The target is a DUF3303 domain-containing protein from unclassified Acidimicrobiaceae: MIFHVYHYHNELTCPINDTDLFLSSFGSVVDSLEANNITVMGAWIDGPGHKSFYIIDADSADDIHNGLHPIIARGTAVITPVADLQKRSKEVAEGQ

The starting binder is an antibody Fv: VH: EVQLVESGGGLVQPGGSLRLSCAASGFTFSDYNMNWVRQAPGKGLEWVGQIRRKARNYTTHYAESVKGRFTISRDDSKNSLYLQMNSLKTEDTAVYYCARLDSGGYYEHYWGQGTTVTVSS VL: DIVMTQTPLSLSVTPGQPASISCKSSQSSDYDFDSYFFNWVLQKPGQSPQRLIYEASNRASGVPDRFSGSGSGTDFTLKISRVEAEDVGVYYCMQGFSGPTFGQGTKLEIK

Computed backbone of the complex, before any changes:
């Protein structure tokens, strides 16, 4: 199942001036997700906006929770089930 | 139109083996996870297992009742799903359905007509 | 593993009367995905199963509006406002993020 993950924090919790904290949190979250049976399809940051964005393919809520562990205490995650638009479009076309 | 057609069911003795096939058509088979679901006579639906799509490297998952005895495989070039059943027990007697299932709402469900497996001495 | 418990297991209904089926899951998932991955499935006599409700409350294509689903967390309900003869069959709840789990089924018969 594919999910969009929107993570945000603020200037009080931002690791921008702490290299060790950045590397152990946002710098490690992709590896953490992949270690938890999750395919990371993409990961992006908006540094000035204190935001990060992930597209992931996961098999359980527990895997997502464990995979996000490096950043879970660093801000808020909004997790939304999504679909591959081209795959969905093919199904709609084939069902007609 | 989407079609799923199971085959390979029959009568087998306890401890025997049987291989089921499912021919898929009308959709891009490699893009979907595929499932086996069974229904014992007069009983409810029981999920048997799933094989993930190509993008998830064809990983497999099984119900505890069949783990170690059943093996799911697929051949995307032939649009085919398979169930190898070994060490069959009388409680494996059921109609076996090939199914494309979606836990959410984005993709439709499709079921085959089922194939009957009878395990008796 | 999640266990899905349906009540009642059997229902005998006079045509035109309402029916209600309950399903409880043994545990809730994180991030409120329970409703998103919750479905109702109907198996009519001699037919393969078909989806009635997805995401706990949305009717699948071609399903009459007399069917409604509700619930969240671990408790879900299917209601039929006025049972018709074509509604006979076995109703299953189905939930699962990566591999679906089915309830035991509720057999609906016409009285």

Binder residues carry HC (heavy chain) or LC (light chain), unprefixed residues are the target's, and numbering is sequential along each chain. All structures and binding outcomes here come from computation, and none has been measured.

The site has a hydrophobic patch (M1, F3, I64, I79, P81), an acidic stretch (D57, D59, D62, D63) and a charged helix running through K87 to E94. At the start, light-chain aromatics cover the patch, HC R52, R53 and R56 pair with D57 or D59, and CDR-H1 and CDR-H3 meet the helix. Each candidate is made from the working design, the best so far.

What happens with LC Y31H in CDR-L1 plus LC F97E and S98R in CDR-L3? Predicted affinity rises, and this becomes the working design. LC H31 hydrogen-bonds to D62 where tyrosine bonded to H65, and LC R98 forms a salt bridge with D63 where serine bonded to the D59 backbone. LC E97 gives up the phenylalanine's broad packing. A better match to the acidic stretch may outweigh that loss, though no mutation can be credited alone.

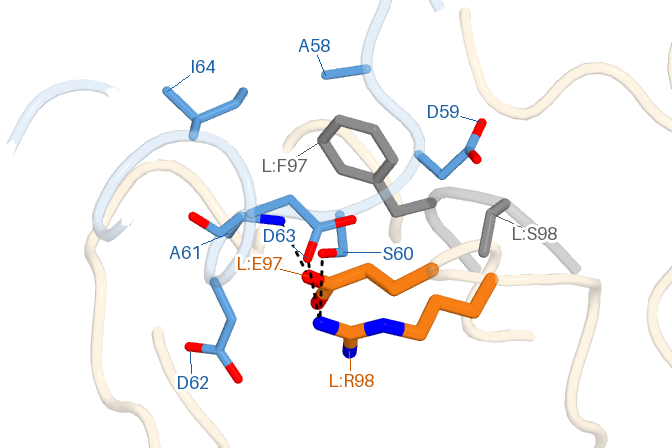
LC F97E and S98R are shown near D59 and D63, with old side chains gray, new ones orange and target residues blue. Each close-up shows one of several predicted models, with close polar atoms joined by dashes; some don't hold up in repeat predictions, and the text doesn't count them.

How do HC D31V, HC G104W and LC F37S fare? Predicted affinity falls sharply, and the complex cannot be modelled reliably. In the working design, HC D31 rests against K87 and LC F37 covers M1, F3 and D59 through A61. Serine probably leaves that surface bare, while tryptophan may crowd M1.

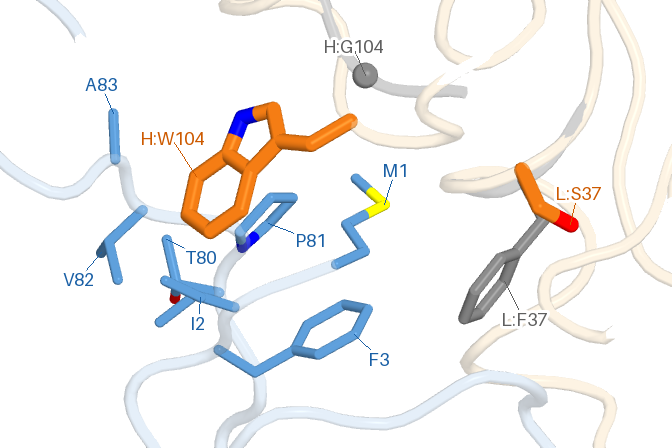
LC F37S and HC G104W are overlaid on the earlier pose near M1, F3 and P81.

What about HC Y32W, R53T and Y110K, one in each heavy-chain CDR? They are predicted to impair binding. HC W32 lies against K87 and E91 but lacks tyrosine's hydrogen bond to E91. HC T53 loses the salt bridge to D57, and HC R56 loses its own to D59, so weaker charge pairing is a plausible cause. HC position 110 makes no lasting contact either way.

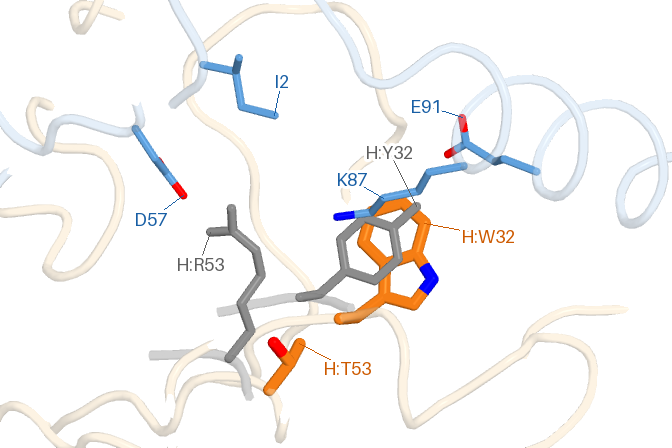
HC Y32W and R53T appear with D57, K87 and E91.

Does pairing LC Y36F in CDR-L1 with LC P100I in CDR-L3 change anything? Predicted affinity is higher, and both are kept. LC F36 still touches F3 and P81, and packs against I79 instead of hydrogen-bonding to its backbone. A plain ring may suit this nonpolar surface, although LC I100, which like the proline has no stable target contact, could act indirectly.

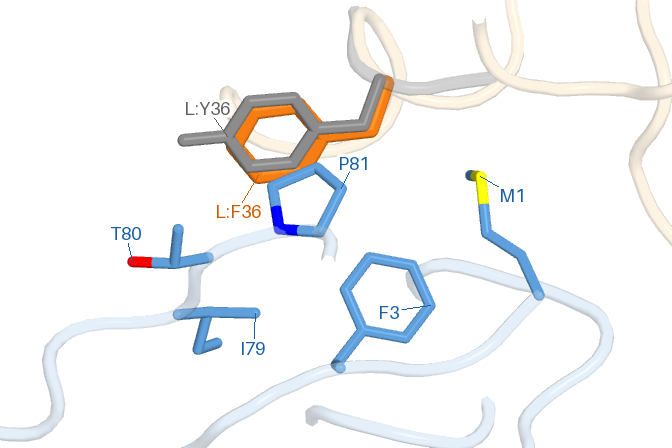
LC Y36F is drawn beside F3, I79 and P81.

What follows from HC T28H, HC R100K and LC E97L? Predicted affinity is far lower, with no dependable pose to inspect. HC T28 only grazed the helix, but HC R100 paired with E91 and LC E97 hydrogen-bonded to the A61 backbone. Lysine may not reproduce arginine's reach, and a leucine side chain cannot form hydrogen bonds.

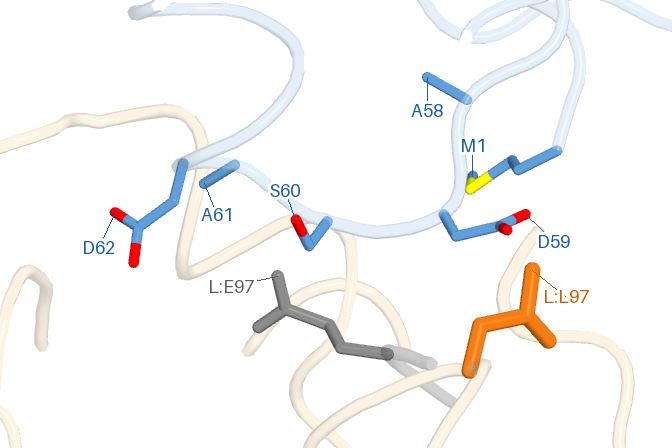
LC E97L is shown near D59, S60 and A61.

Suppose the mutations are LC H31I, F36A and E97M instead? They are predicted to impair binding severely, and the binder's placement becomes uncertain. The side chains that hydrogen-bonded to D62 and A61 turn nonpolar, and alanine removes the ring that covered F3, I79 and P81. Any of these losses could matter.

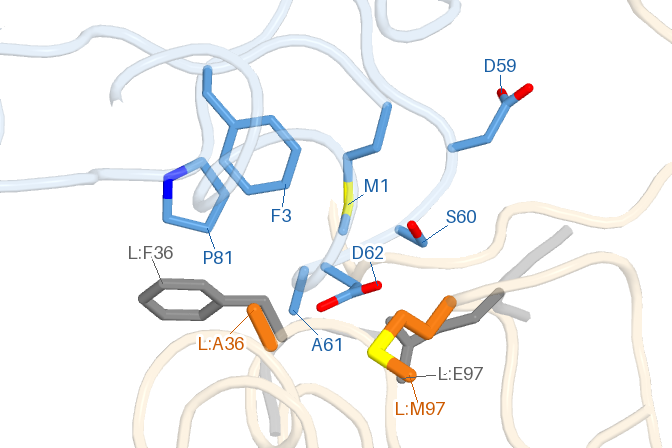
LC E97M and F36A are laid onto the earlier pose near F3, A61 and P81.

Where does HC S103F in CDR-H3 lead when joined by LC D34M and F36M? Predicted affinity falls steeply. LC M36 touches the same residues as the ring did, and HC F103, like the serine, only brushes M1. However, LC M34 loses the contact with A61, and HC D31 and Y32 come away from K87. The binder may sit differently, at a cost that new heavy-chain bonds to D59 and D63 do not repay.

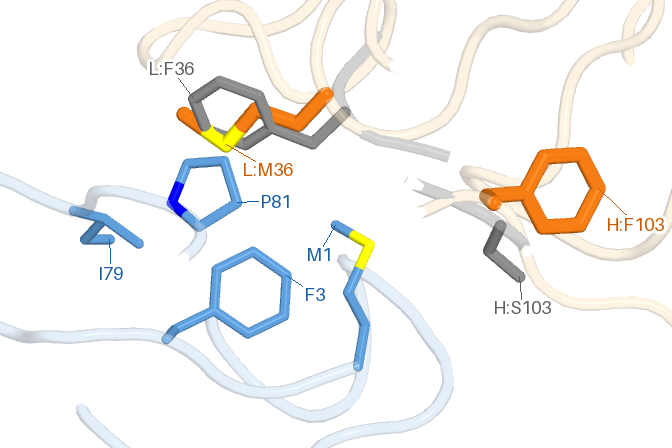
LC F36M and HC S103F appear with M1, F3, I79 and P81.

How does a candidate with HC Y106D, LC F37E and LC E55W compare? Its predicted affinity is much lower, and no trustworthy pose emerges. HC Y106 lay against V82 and A83, LC F37 against M1 and F3, and LC E55, in CDR-L2, against P81. Carboxylates are costly to bury where rings once sat, and LC E37 may also repel D59.

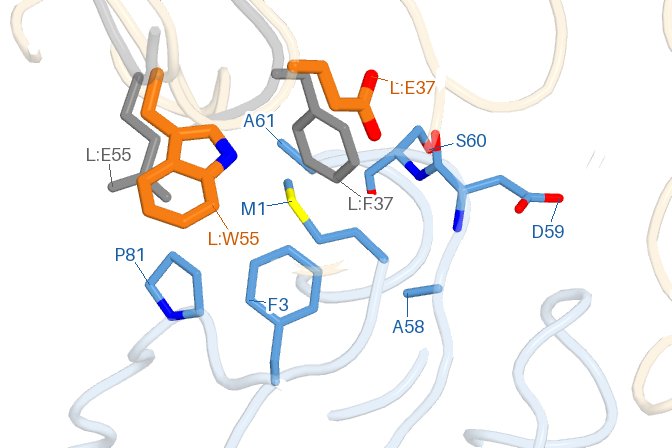
LC F37E and E55W are overlaid on the earlier pose near M1, F3, D59 and P81.

And HC Y107F with LC F36L and F37E? Predicted affinity falls a long way, leaving the pose unresolved. HC F107 retains the ring that lay along K87, R88 and E91, whereas both light-chain mutations remove rings from the hydrophobic patch. LC F37E, shared with the previous candidate, is a suspect, but neither candidate isolates it.

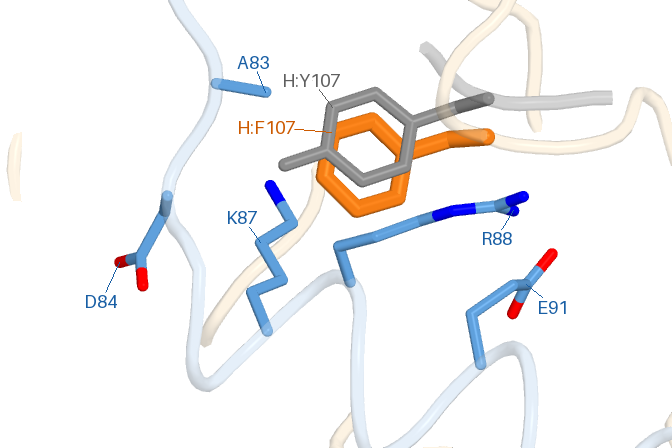
HC Y107F is drawn with K87, R88 and E91.

What do LC D34V and F36Y do within CDR-L1? They are predicted to impair binding. LC V34 touches A61 as aspartate did, while the restored tyrosine trades packing on I79 for its old backbone hydrogen bond. This fits a preference for phenylalanine, though valine may contribute. An extra hydrogen bond need not help, since polar groups must shed water to form it.

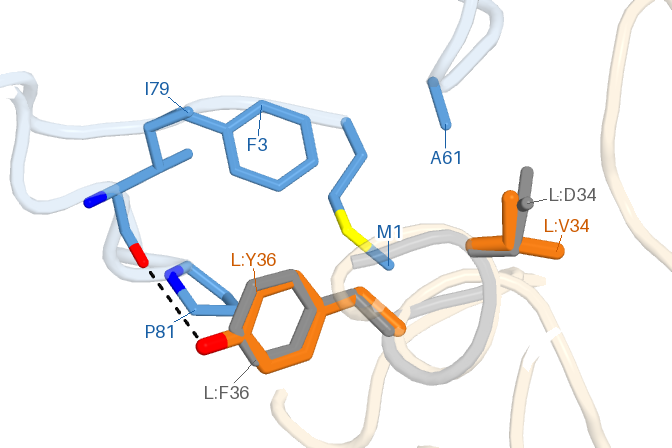
LC F36Y and D34V are shown with F3, A61, I79 and P81.

What comes of HC R56Y in CDR-H2 together with LC F36E? Predicted affinity is far lower, and the modelled arrangement is unreliable. HC R56 paired with D59 and hydrogen-bonded to T39 and the N37 and D57 backbones, a network that neutral tyrosine is unlikely to reproduce. LC E36 would also bring charge onto the hydrophobic patch.

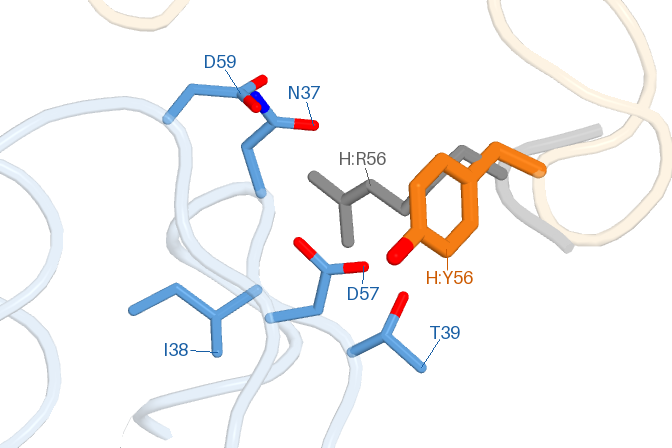
HC R56Y is laid onto the earlier pose near N37, T39, D57 and D59.

How does the design respond to HC R100K, LC F37M and LC G96L? Predicted affinity falls markedly. Despite keeping its charge, HC K100 loses the salt bridge to E91, and HC Y107 also leaves that residue. LC M37 reaches M1 and F3 but no longer D59 through A61, while LC L96, like glycine, only skims D59. Side-chain shape seems to matter even when charge or hydrophobicity is preserved.

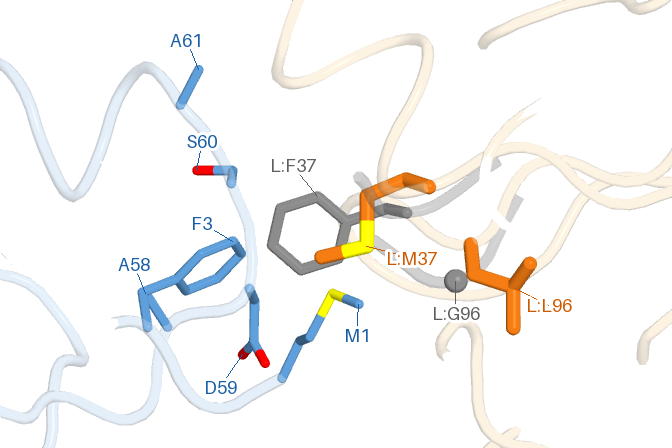
LC F37M and G96L appear beside M1, F3 and D59.

What if HC G104V accompanies LC F33M and F37I? The set is predicted to impair binding greatly and yields no credible pose. LC F33 lay against A61, I64, H65 and I79, and LC F37 covered M1 and F3. Their aliphatic replacements may fit less well than flat rings, and valine may strain CDR-H3 where glycine allowed flexibility.

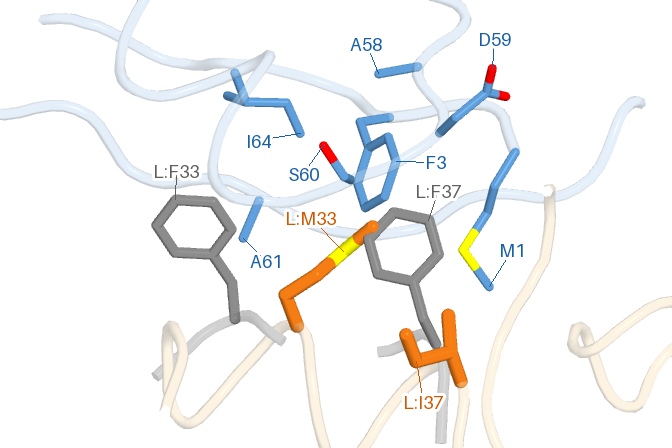
LC F33M and F37I are drawn with M1, F3, A61 and I64.

Which way do HC G26K and LC R98Y move the prediction? Predicted affinity is much lower. HC K26 stays at the fringe of E94, as glycine did. LC Y98 rests on D59 but loses arginine's salt bridge to D63 and hydrogen bonds to D59 and S60, and HC R56 sheds hydrogen bonds too. These losses may outweigh new bonds from HC T28 to E94 and HC R56 to D57.

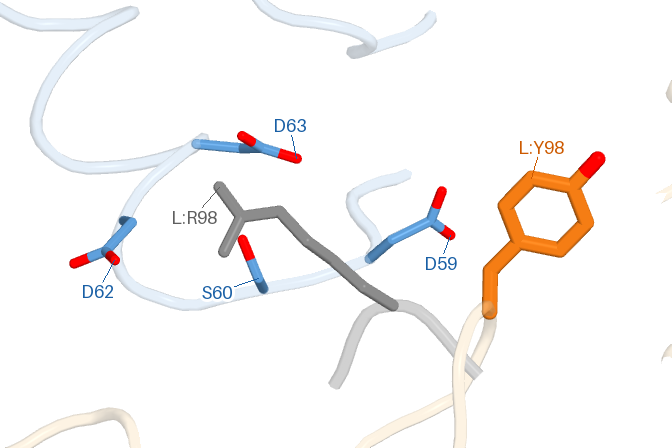
LC R98Y is shown with D59, S60, D62 and D63.

What is the effect of HC N33D in CDR-H1 with LC S29H and F33Y in CDR-L1? They are predicted to improve binding, and all join the working design. LC Y33 keeps the phenylalanine's contacts, LC H29 packs against D62 where serine hydrogen-bonded, and HC position 33 still has no stable contact. HC T28 gains bonds to E94, and HC R56 exchanges hydrogen bonds for a salt bridge to D57. The previous candidate shows those shifts too, so the contacts do not clearly explain the gain.

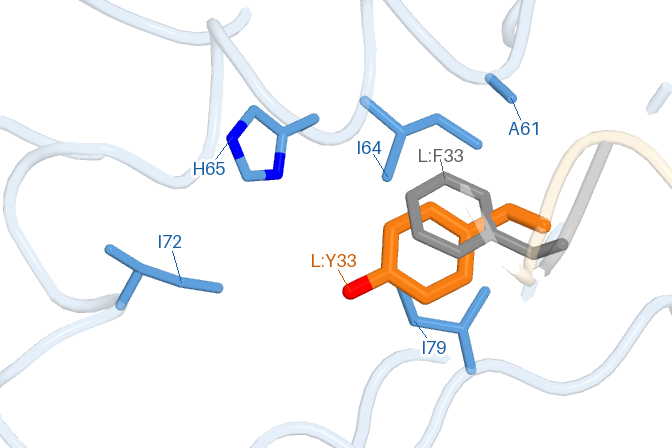
LC F33Y appears among A61, I64, H65 and I79.

How do HC G26N, HC R56H and LC E97L turn out? Predicted affinity falls sharply. HC H56 offers a hydrogen bond to D57 in place of salt bridges to D57 and D59. LC L97 touches M1 but loses the bond to the A61 backbone, and neighbouring LC R98 loses its bonds to D59 and S60. A looser hold on the acidic stretch seems likelier to matter than HC N26 losing a faint contact with E94.

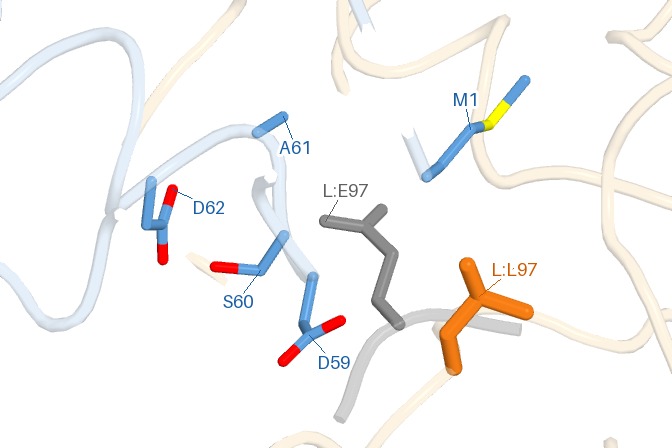
LC E97L is drawn near M1, S60 and A61.

What results from HC Y107A in CDR-H3 with LC R98V in CDR-L3? Predicted affinity is far lower. HC A107 loses tyrosine's packing along K87, R88 and E91. LC V98 keeps the backbone hydrogen bond to D59 but no longer reaches S60 or D63. The shorter side chains probably weaken both regions at once.

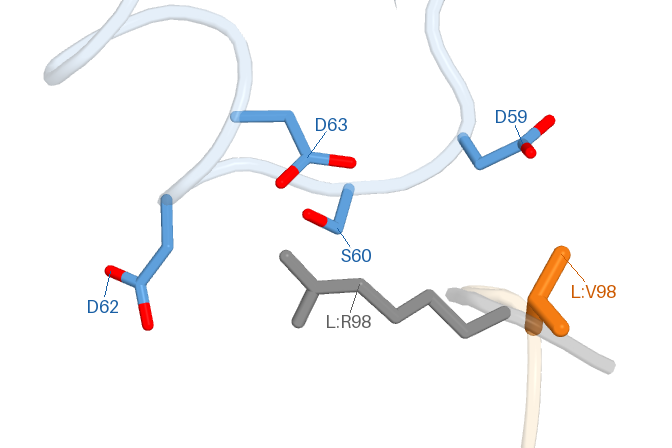
LC R98V is shown beside D59, S60 and D63.

The best design overall carries HC N33D and LC S29H, Y31H, F33Y, Y36F, F97E, S98R and P100I, and its predicted affinity is far higher than at the start: VH: EVQLVESGGGLVQPGGSLRLSCAASGFTFSDYDMNWVRQAPGKGLEWVGQIRRKARNYTTHYAESVKGRFTISRDDSKNSLYLQMNSLKTEDTAVYYCARLDSGGYYEHYWGQGTTVTVSS VL: DIVMTQTPLSLSVTPGQPASISCKSSQSHDHDYDSFFFNWVLQKPGQSPQRLIYEASNRASGVPDRFSGSGSGTDFTLKISRVEAEDVGVYYCMQGERGITFGQGTKLEIK

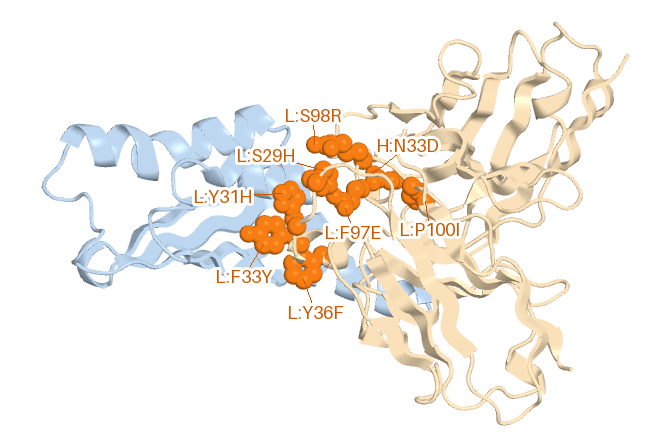
The whole complex is shown with the target pale blue, the binder pale orange and side chains that differ from the start as orange spheres.

What, then, does this target want? Because mutations come in groups, each positional preference is an inference. Over the hydrophobic patch, the predictions favor aromatic rings: phenylalanine at LC 36 and LC 37, and tyrosine or phenylalanine at LC 33. Along the acidic stretch they favor arginines at HC 52, HC 53, HC 56 and LC 98, supported by LC H31 bonding to D62 and LC E97 to the A61 backbone. Around the charged helix they favor HC Y106 and Y107 for packing, with HC R100 paired to E91.

The changes to avoid are those that recur in candidates with lower predicted affinity: small, aliphatic or acidic residues in place of the interface rings, leucine or methionine at LC 97, bulk at HC G104, and replacement of the interface arginines, even by lysine.